Scientist: The target is an HTH cro/C1-type domain-containing protein from Salinisphaera: MGDARPDPRQVLARNLRHLMSLKGWSQGRLSQKSGVSQKSISNILNQEKQPTLGTVDKLAAAFNLHLWHVMLPGMPGEIDDFPSVERLFECYARASDQGRHYINRVAEREAYYGRHDASEPGRDEPDLKSGPDS

The starting antibody Fv is: VH: EVQLQESGPGLVKPGGSLSLSCAASGFTFRRAFMSWVRQTPERGLEWVAYIDRDGSEKYAPSTVKGRFTVSRDNAKNTLYLQMNSLTSEDTAVYYCAARLVTPDTISAYWGQGTLVTVSS VL: DIQMTQSPASLSASVGDRVTITCRASENIYDEVAWYQQKPGKSPKLLVYNAKNLGEGVPSRFSGSGSGTDFSLTISSLQPEDFATYYCQHDDGVILTFGSGTKLEIK

Predicted structure:
């Protein structure tokens, strides 16, 4: 993420599609749960409309989430992960400089293991300098 | 290969109860949204129960609400239907059905069906 | 509750024919329609979801169309394996309501 700020419409649309798939909901059911018209939901999902903060808040509330959750560029894979992400953010914000360095190193290490399938012991670990991201 | 297999056929008298099970393999059961659907030649296909991935949301139509209870055991890859207070109107072939949903696609898989007969 | 009215109830056609089966919802259901195929003694198989999207492994001769209240399934050139009963379904992700079916028979 070193270049451009993501378009908020794109982030919201991707996150709403993800959340809908986690619940198995159609746009019609999201409309029923949120009170946002299905036409507005369709326009948001197609990035044809810039919704108000109030509209985004109603959509987030349908999933028992806050507005800022649905605007996260790297949304957690499961709805149940959000309280843990909030707690981690709170802890990080209160940590010392040394604590933040430690948290960052651990997070980077664990993200590496999560990117690789952790199903089998003995799988060779690639050289991090020569990995696909370099 | 995806497989859904309902428990074997059942015969029960009016007022009785019957439990159905559905064993699943060949897909990630815990990620599937599961339903029971029944069928007769006269009434066609009728949904009778829905349960979400972790079992926290369950729904049934008014025709069976209060009498039918759906549940699942994700550790055993098994879907269940408890049917109570059965009447002859409940005689049908019962299907176990799975929906797998991604942001881009929906896949549906159905069992072979099992006959439930409610008769004196 | 939403009602799905399917027509015709039965249809006779020959191999190679183009056929269209229709389904009408009692109220606006946007694109929340699926189509299923069922052969005698078999379970239903998903053909179309969200009104227009083909299911996995479904031949391209099948197509769905419509939105709102009026929907159709078209088979552009019938094959021998296409003689079956077809059902439309309203699917909002939770509640499922089926049409009464259309039996497609060989002429």
């Amino acid at each position: 993420m070193g270049d451009a700020r993501p378009d908020p419409r794109q982030v919201l649309a991707r996150n709403l599609r993800h959340l809908m798939s986690l619940k198995g909901w159609s746009q019609g059911r999201l409309s029923q749960k949120s009170g946002v018209s299905q036409k507005s939901i369709s326009n948001i999902l197609n990035q044809e409309k810039q919704p108000t903060l109030g509209t985004v808040d109603k959509l987030a509330a349908a999933f028992n989430l806050h507005l800022w959750h649905v605007m996260l560029p790297g949304m957690p894979g499961e709805i149940d992960d959000f309280p843990s992400v909030e707690r981690l953010f709170e802890c990080y914000a209160r940590a010392s400089d040394q604590g933040r360095h430690y948290i960052n190193r651990v997070a980077e290490r664990e993200a590496y293991y999560g990117r690789h399938d952790a199903s089998e012991p003995g799988r060779d670990e690639p050289d991090l300098k020569s990995g696909p991201d370099s | 290969e995806v497989q859904l297999q309902e428990s074997g056929p059942g015969l029960v008298k009016p007022g009785g109860s019957l439990s159905l099970s559905c064993a699943a393999s060949g897909f990630t059961f815990r990620r599937a949204f599961m339903s029971w659907v029944r069928q007769t030649p006269e009434r066609g296909l009728e949904w009778v129960a829905y349960i979400d991935r972790d079992g926290s949301e369950k729904y049934a139509p008014s025709t069976v609400k209060g009498r039918f209870t759906v549940s699942r055991d994700n550790a055993k890859n098994t879907l269940y239907l408890q049917m109570n207070s059965l009447t002859s109107e409940d005689t049908a072939v019962y299907y176990c059905a799975a929906r797998l949903v991604t942001p881009d696609t929906i896949s549906a898989y159905w069992g072979q069906g099992t006959l439930v007969t409610v008769s004196s | 509750d939403i009602q799905m009215t399917q027509s015709p109830a039965s249809l006779s056609a020959s191999v190679g024919d183009r056929v269209t089966i229709t389904c009408r919802a009692s109220e606006n259901i946007y694109d929340e329609v699926a189509w299923y195929q069922q052969k005698p003694g078999k379970s239903p198989k998903l053909l179309v979801y969200n009104a227009k999207n083909l299911g996995e492994g479904v031949p391209s001769r099948f197509s769905g169309s419509g939105s709102g209240t009026d929907f159709s399934l078209t088979i552009s050139s019938l094959q021998p394996e296409d003689f079956a009963t077809y059902y439309c379904q309203h699917d909002d992700g939770v509640i499922l309501t089926f049409g009464s079916g259309t039996k497609l028979e060989i002429k």

Colleague: Every structure here, and every gain, loss or unchanged result, is a computational estimate rather than a measurement.

Scientist: Numbering sequentially along the heavy chain (HC) and light chain (LC), what does HC R99K in CDR-H3 do?

Colleague: Predicted affinity increases, and this becomes the running best. The arginine only grazes target G24, and lysine keeps the positive charge without any stable target contact, so the contacts don't explain the gain.

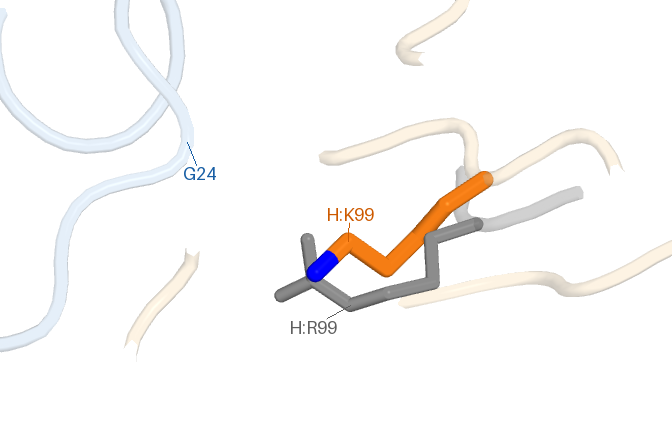
HC R99K near target G24, with the old side chain gray, the new one orange and target residues blue. Here and below, any dashes link polar atoms that lie close in one sampled model; some don't hold up in repeat predictions, and the text doesn't count them.

Scientist: What about HC R31Y in CDR-H1, HC D54Y in CDR-H2 and LC G93S in CDR-L3 together?

Colleague: That trial ranks far worse. In the running best, HC R31 forms a salt bridge with target E78, HC D54 has no lasting contact, and LC G93 brushes target G24 and W25. The variant cannot be placed reliably on the target. Lost charge, added bulk or reduced loop flexibility could each contribute.

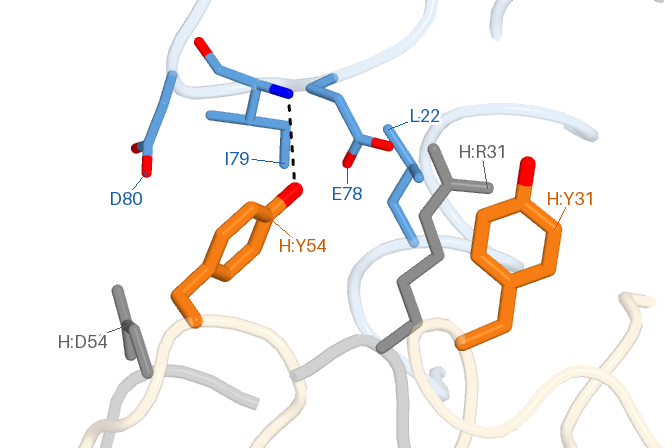
HC D54Y and R31Y with target L22, E78, I79 and D80.

Scientist: And removing a hydroxyl in CDR-H2, with HC Y50F?

Colleague: It ranks about the same, so the running best stays. The tyrosine's faint contact with target K23 disappears. Elsewhere, LC D92 gains packing against target R29, while HC R31 loses its salt bridge to target E78. The hydroxyl appears dispensable.

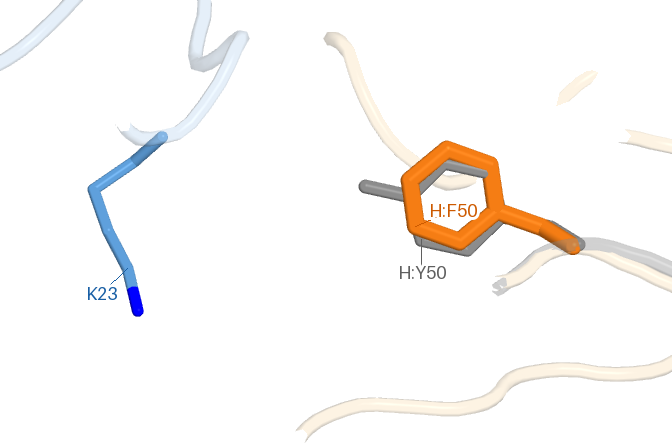
HC Y50F beside target K23.

Scientist: How does HC R53H fare, in the same loop?

Colleague: Predicted affinity decreases sharply. Arginine lies against target L22, hydrogen-bonds to its backbone and forms a salt bridge with target E78. Histidine hardly reaches that leucine, and HC F33 loses its packing there too. Shorter and mostly uncharged, histidine probably cannot span the same partners.

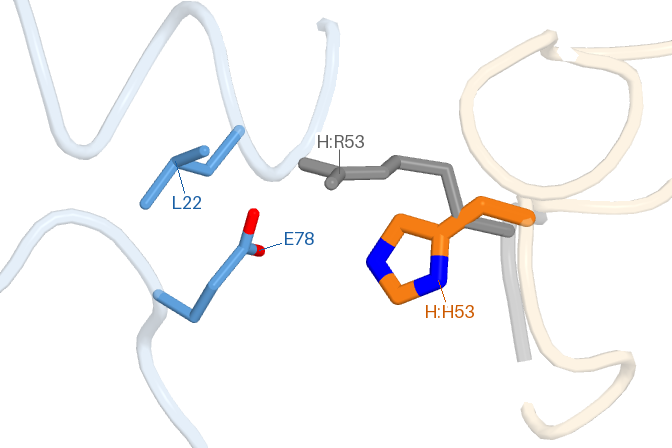
HC R53H with target L22 and E78.

Scientist: What happens with LC I95E in CDR-L3?

Colleague: The design ranks worse. Isoleucine lightly touches target R29, but glutamate makes no stable contact despite its complementary charge, and HC F33 again loses its packing against target L22. An opposite charge nearby does not guarantee a salt bridge.

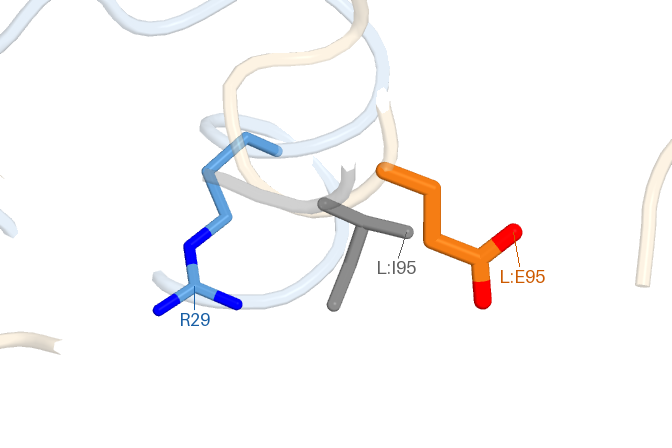
LC I95E near target R29.

Scientist: Suppose HC R30N in CDR-H1, HC V101Y in CDR-H3 and LC E32Y in CDR-L1 come together?

Colleague: Predicted affinity decreases greatly. Beforehand, HC R30 skims target E78, HC V101 rests against target S21, and LC E32 hydrogen-bonds to target S26 and the backbone of target G28. Afterwards, no trustworthy arrangement emerges. The tyrosines may crowd these close contacts, though no single substitution can be blamed.

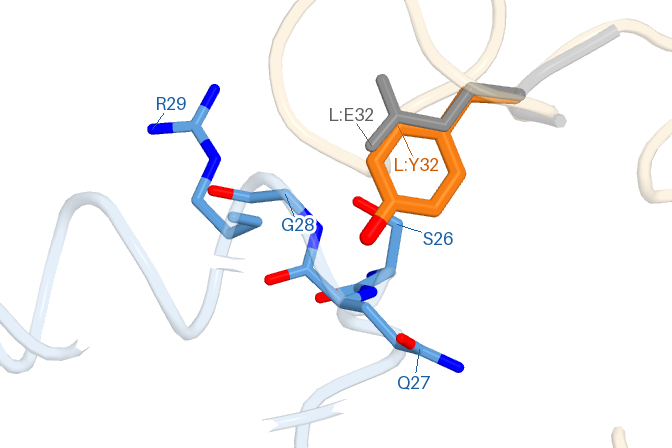
LC E32Y, overlaid on the earlier design's pose, with target S26, Q27, G28 and R29.

Scientist: What about HC F33L in CDR-H1, with HC Y50F and D54S in CDR-H2?

Colleague: This ranks better, and all three substitutions join HC R99K in the running best. HC F33 packs against target L22, K23 and G24, whereas the smaller leucine keeps only the lysine contact. Neither HC F50 nor S54 holds a target contact, and LC D92 gains packing against target R29.

Scientist: Can we tell which substitution helps?

Colleague: No. HC Y50F alone is neutral, and the others are not isolated. HC D54 sits near target D80 in the starting design, so serine might ease repulsion, but that aspartate has no steady contact just before this trial.

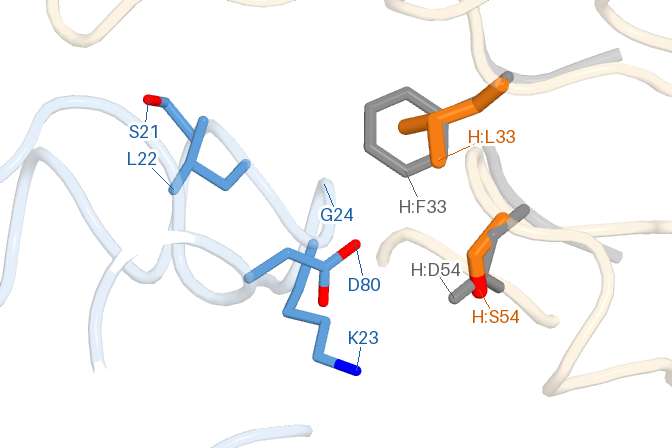
HC F33L and D54S with target S21, L22, K23, G24 and D80.

Scientist: What does HC R53Q do in CDR-H2?

Colleague: It ranks far worse than the running best. Arginine packs against target L22 and pairs with target E78; with glutamine, the binding geometry is uncertain. Together with the histidine result, this suggests that the position needs arginine's reach and positive charge.

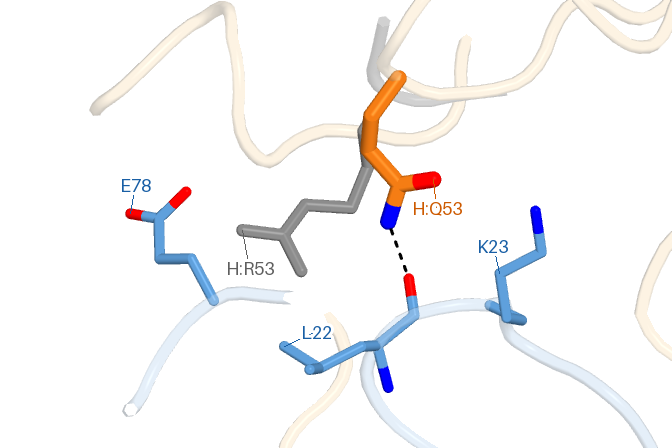
HC R53Q with target L22, K23 and E78.

Scientist: And trimming a ring from that loop, with HC Y59A?

Colleague: Predicted affinity increases, and the substitution is carried forward. Tyrosine only brushes target R29 and K33, and alanine has no persistent contact. However, HC E57 gains a hydrogen bond and packing with target W25. Removing the ring plausibly lets that glutamate settle against the tryptophan.

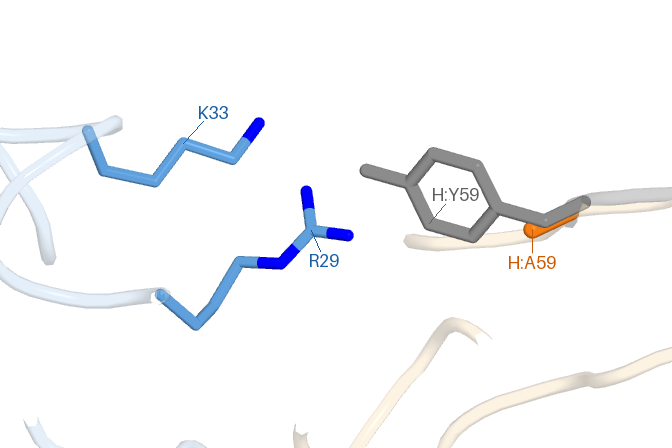
HC Y59A near target R29 and K33.

Scientist: What if that CDR-H2 glutamate changes, with HC E57K?

Colleague: There is a large decrease in predicted affinity. Besides engaging target W25, glutamate forms a salt bridge with target K23. The variant has no dependable placement, probably because lysine faces another positive charge and cannot accept the tryptophan's hydrogen bond.

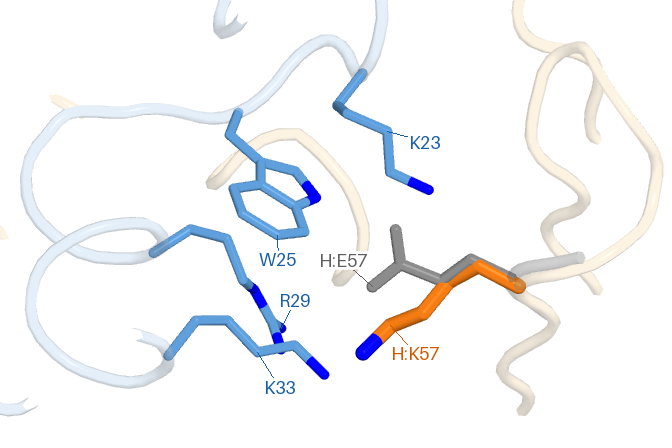
HC E57K, overlaid on the earlier design's pose, with target K23, W25, R29 and K33.

Scientist: How about its neighbour, HC S56P?

Colleague: That ranks far worse. Serine makes only glancing contact with target K23, yet the proline variant cannot be placed with confidence. Proline restricts the backbone and removes an amide hydrogen, so it may distort the loop carrying HC R53 and E57.

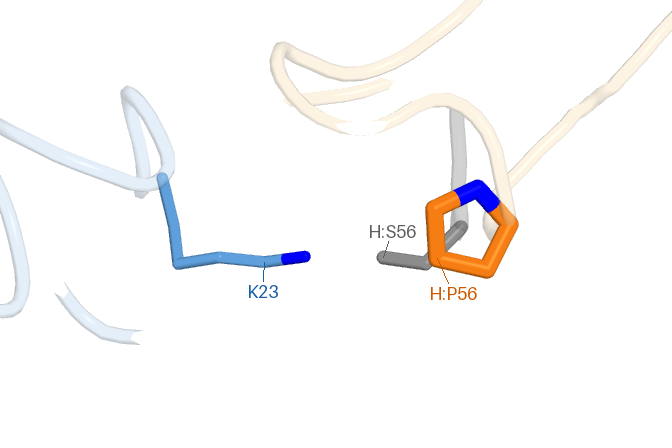
HC S56P, overlaid on the earlier design's pose, near target K23.

Scientist: What comes of combining HC L33E, HC E57Y and LC I95E, across CDR-H1, H2 and L3?

Colleague: Predicted affinity decreases steeply. The trial replaces the leucine packed against target K23, the glutamate engaging target K23 and W25, and the isoleucine grazing target R29. No convincing complex results. Disrupting the surroundings of that lysine is a plausible cause, but the effects cannot be separated.

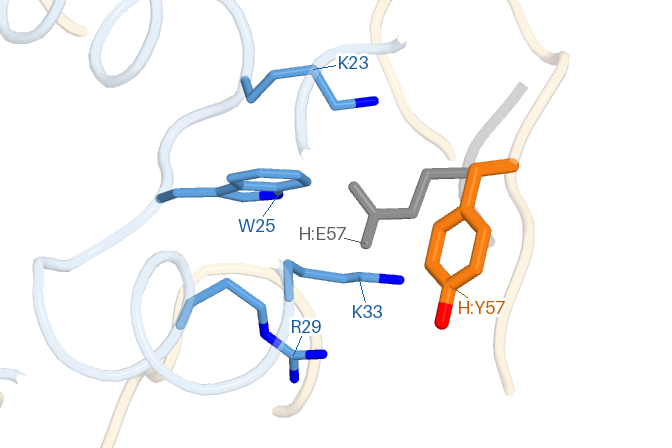
HC E57Y, overlaid on the earlier design's pose, with target K23, W25, R29 and K33.

Scientist: And LC I95D alone, in CDR-L3?

Colleague: Predicted affinity is essentially unchanged, so isoleucine stays. Either side chain just grazes target R29. HC E57 gains a salt bridge to target K33 without evident benefit. The earlier lone glutamate substitution has a different background, so side-chain length need not explain the difference.

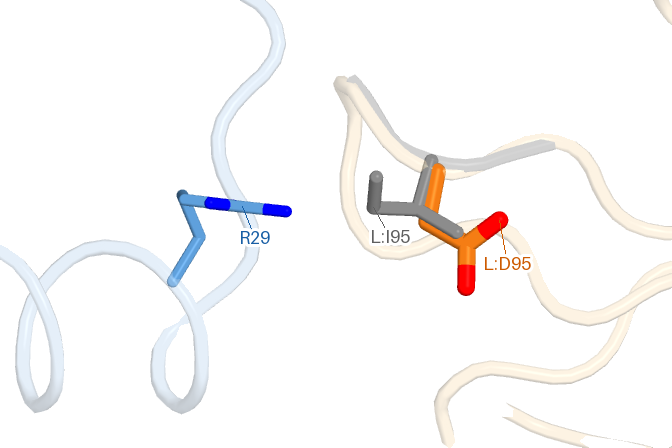
LC I95D near target R29, with the old binder overlaid on the new pose.

Scientist: How does HC L33Y fare, in CDR-H1?

Colleague: Predicted affinity decreases by a wide margin. Leucine rests against target K23, whereas the tyrosine variant finds no reliable position on the target. Since the similarly sized phenylalanine is accommodated in earlier designs, the trouble may lie in the added hydroxyl or the since-altered surroundings.

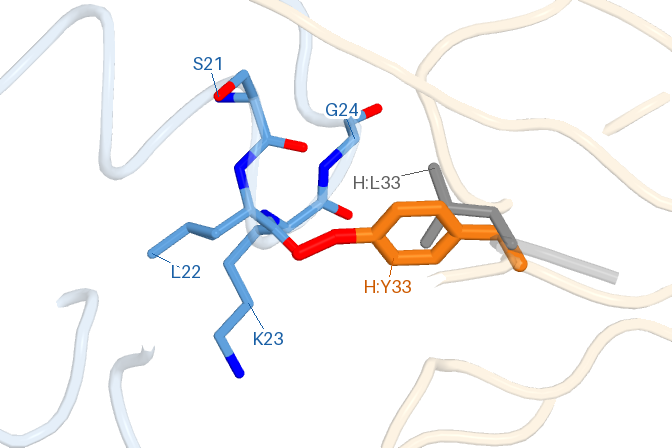
HC L33Y with target S21, L22, K23 and G24.

Scientist: What about HC D52E in CDR-H2, LC Y30W in CDR-L1 and LC I95R in CDR-L3?

Colleague: The combination ranks far worse. HC D52 forms a salt bridge with target K23, which the longer glutamate scarcely touches. LC W30 keeps the tyrosine's packing against target G28 and Q38 and adds a hydrogen bond to the latter, while LC R95 brings positive charge close to target R29. HC E57 switches its salt bridge from target K23 to R29 and stops packing against target W25. The losses and repulsion probably outweigh the gains, though no substitution is isolated.

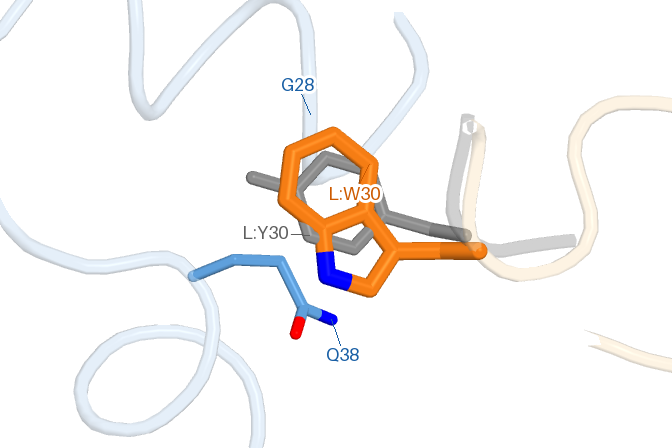
LC Y30W with target G28 and Q38.

Scientist: Which design is best overall?

Colleague: The one carrying HC R99K, F33L, Y50F, D54S and Y59A. It ranks far better than the start, with moderate confidence in its predicted interface. Its sequence is: VH: EVQLQESGPGLVKPGGSLSLSCAASGFTFRRALMSWVRQTPERGLEWVAFIDRSGSEKAAPSTVKGRFTVSRDNAKNTLYLQMNSLTSEDTAVYYCAAKLVTPDTISAYWGQGTLVTVSS VL: DIQMTQSPASLSASVGDRVTITCRASENIYDEVAWYQQKPGKSPKLLVYNAKNLGEGVPSRFSGSGSGTDFSLTISSLQPEDFATYYCQHDDGVILTFGSGTKLEIK

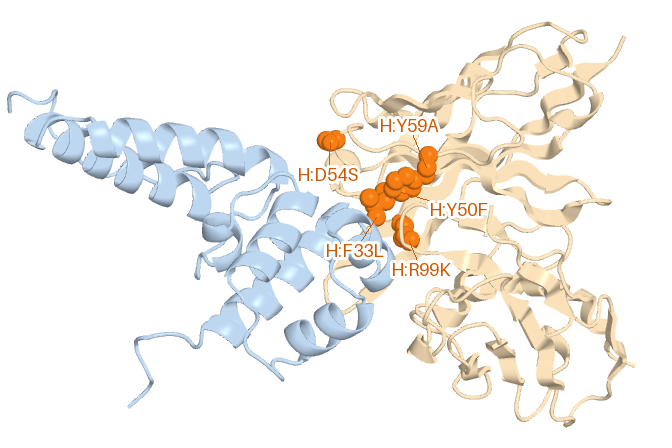
The whole final complex, with the target pale blue, the binder pale orange and side chains that differ from the start as orange spheres.

Scientist: What does this target want from a binder?

Colleague: The predictions favor acidic HC D52 and E57 and nonpolar HC L33 around target K23, with a small residue at HC 59 that seems to let the glutamate reach target W25. They also favor long, positive HC R53 spanning target L22 and E78. Compact, nonpolar HC V101 and P103 cover target S21, acidic LC E32 and D92 engage target S26, G28 and R29, and LC Y30 and V94 add packing, though none of these six is tested alone.

The predictions argue against shorter, neutral residues at HC 53, positive charge at HC 57, proline at HC 56 and tyrosine at HC 33, and show no benefit from charge at LC 95.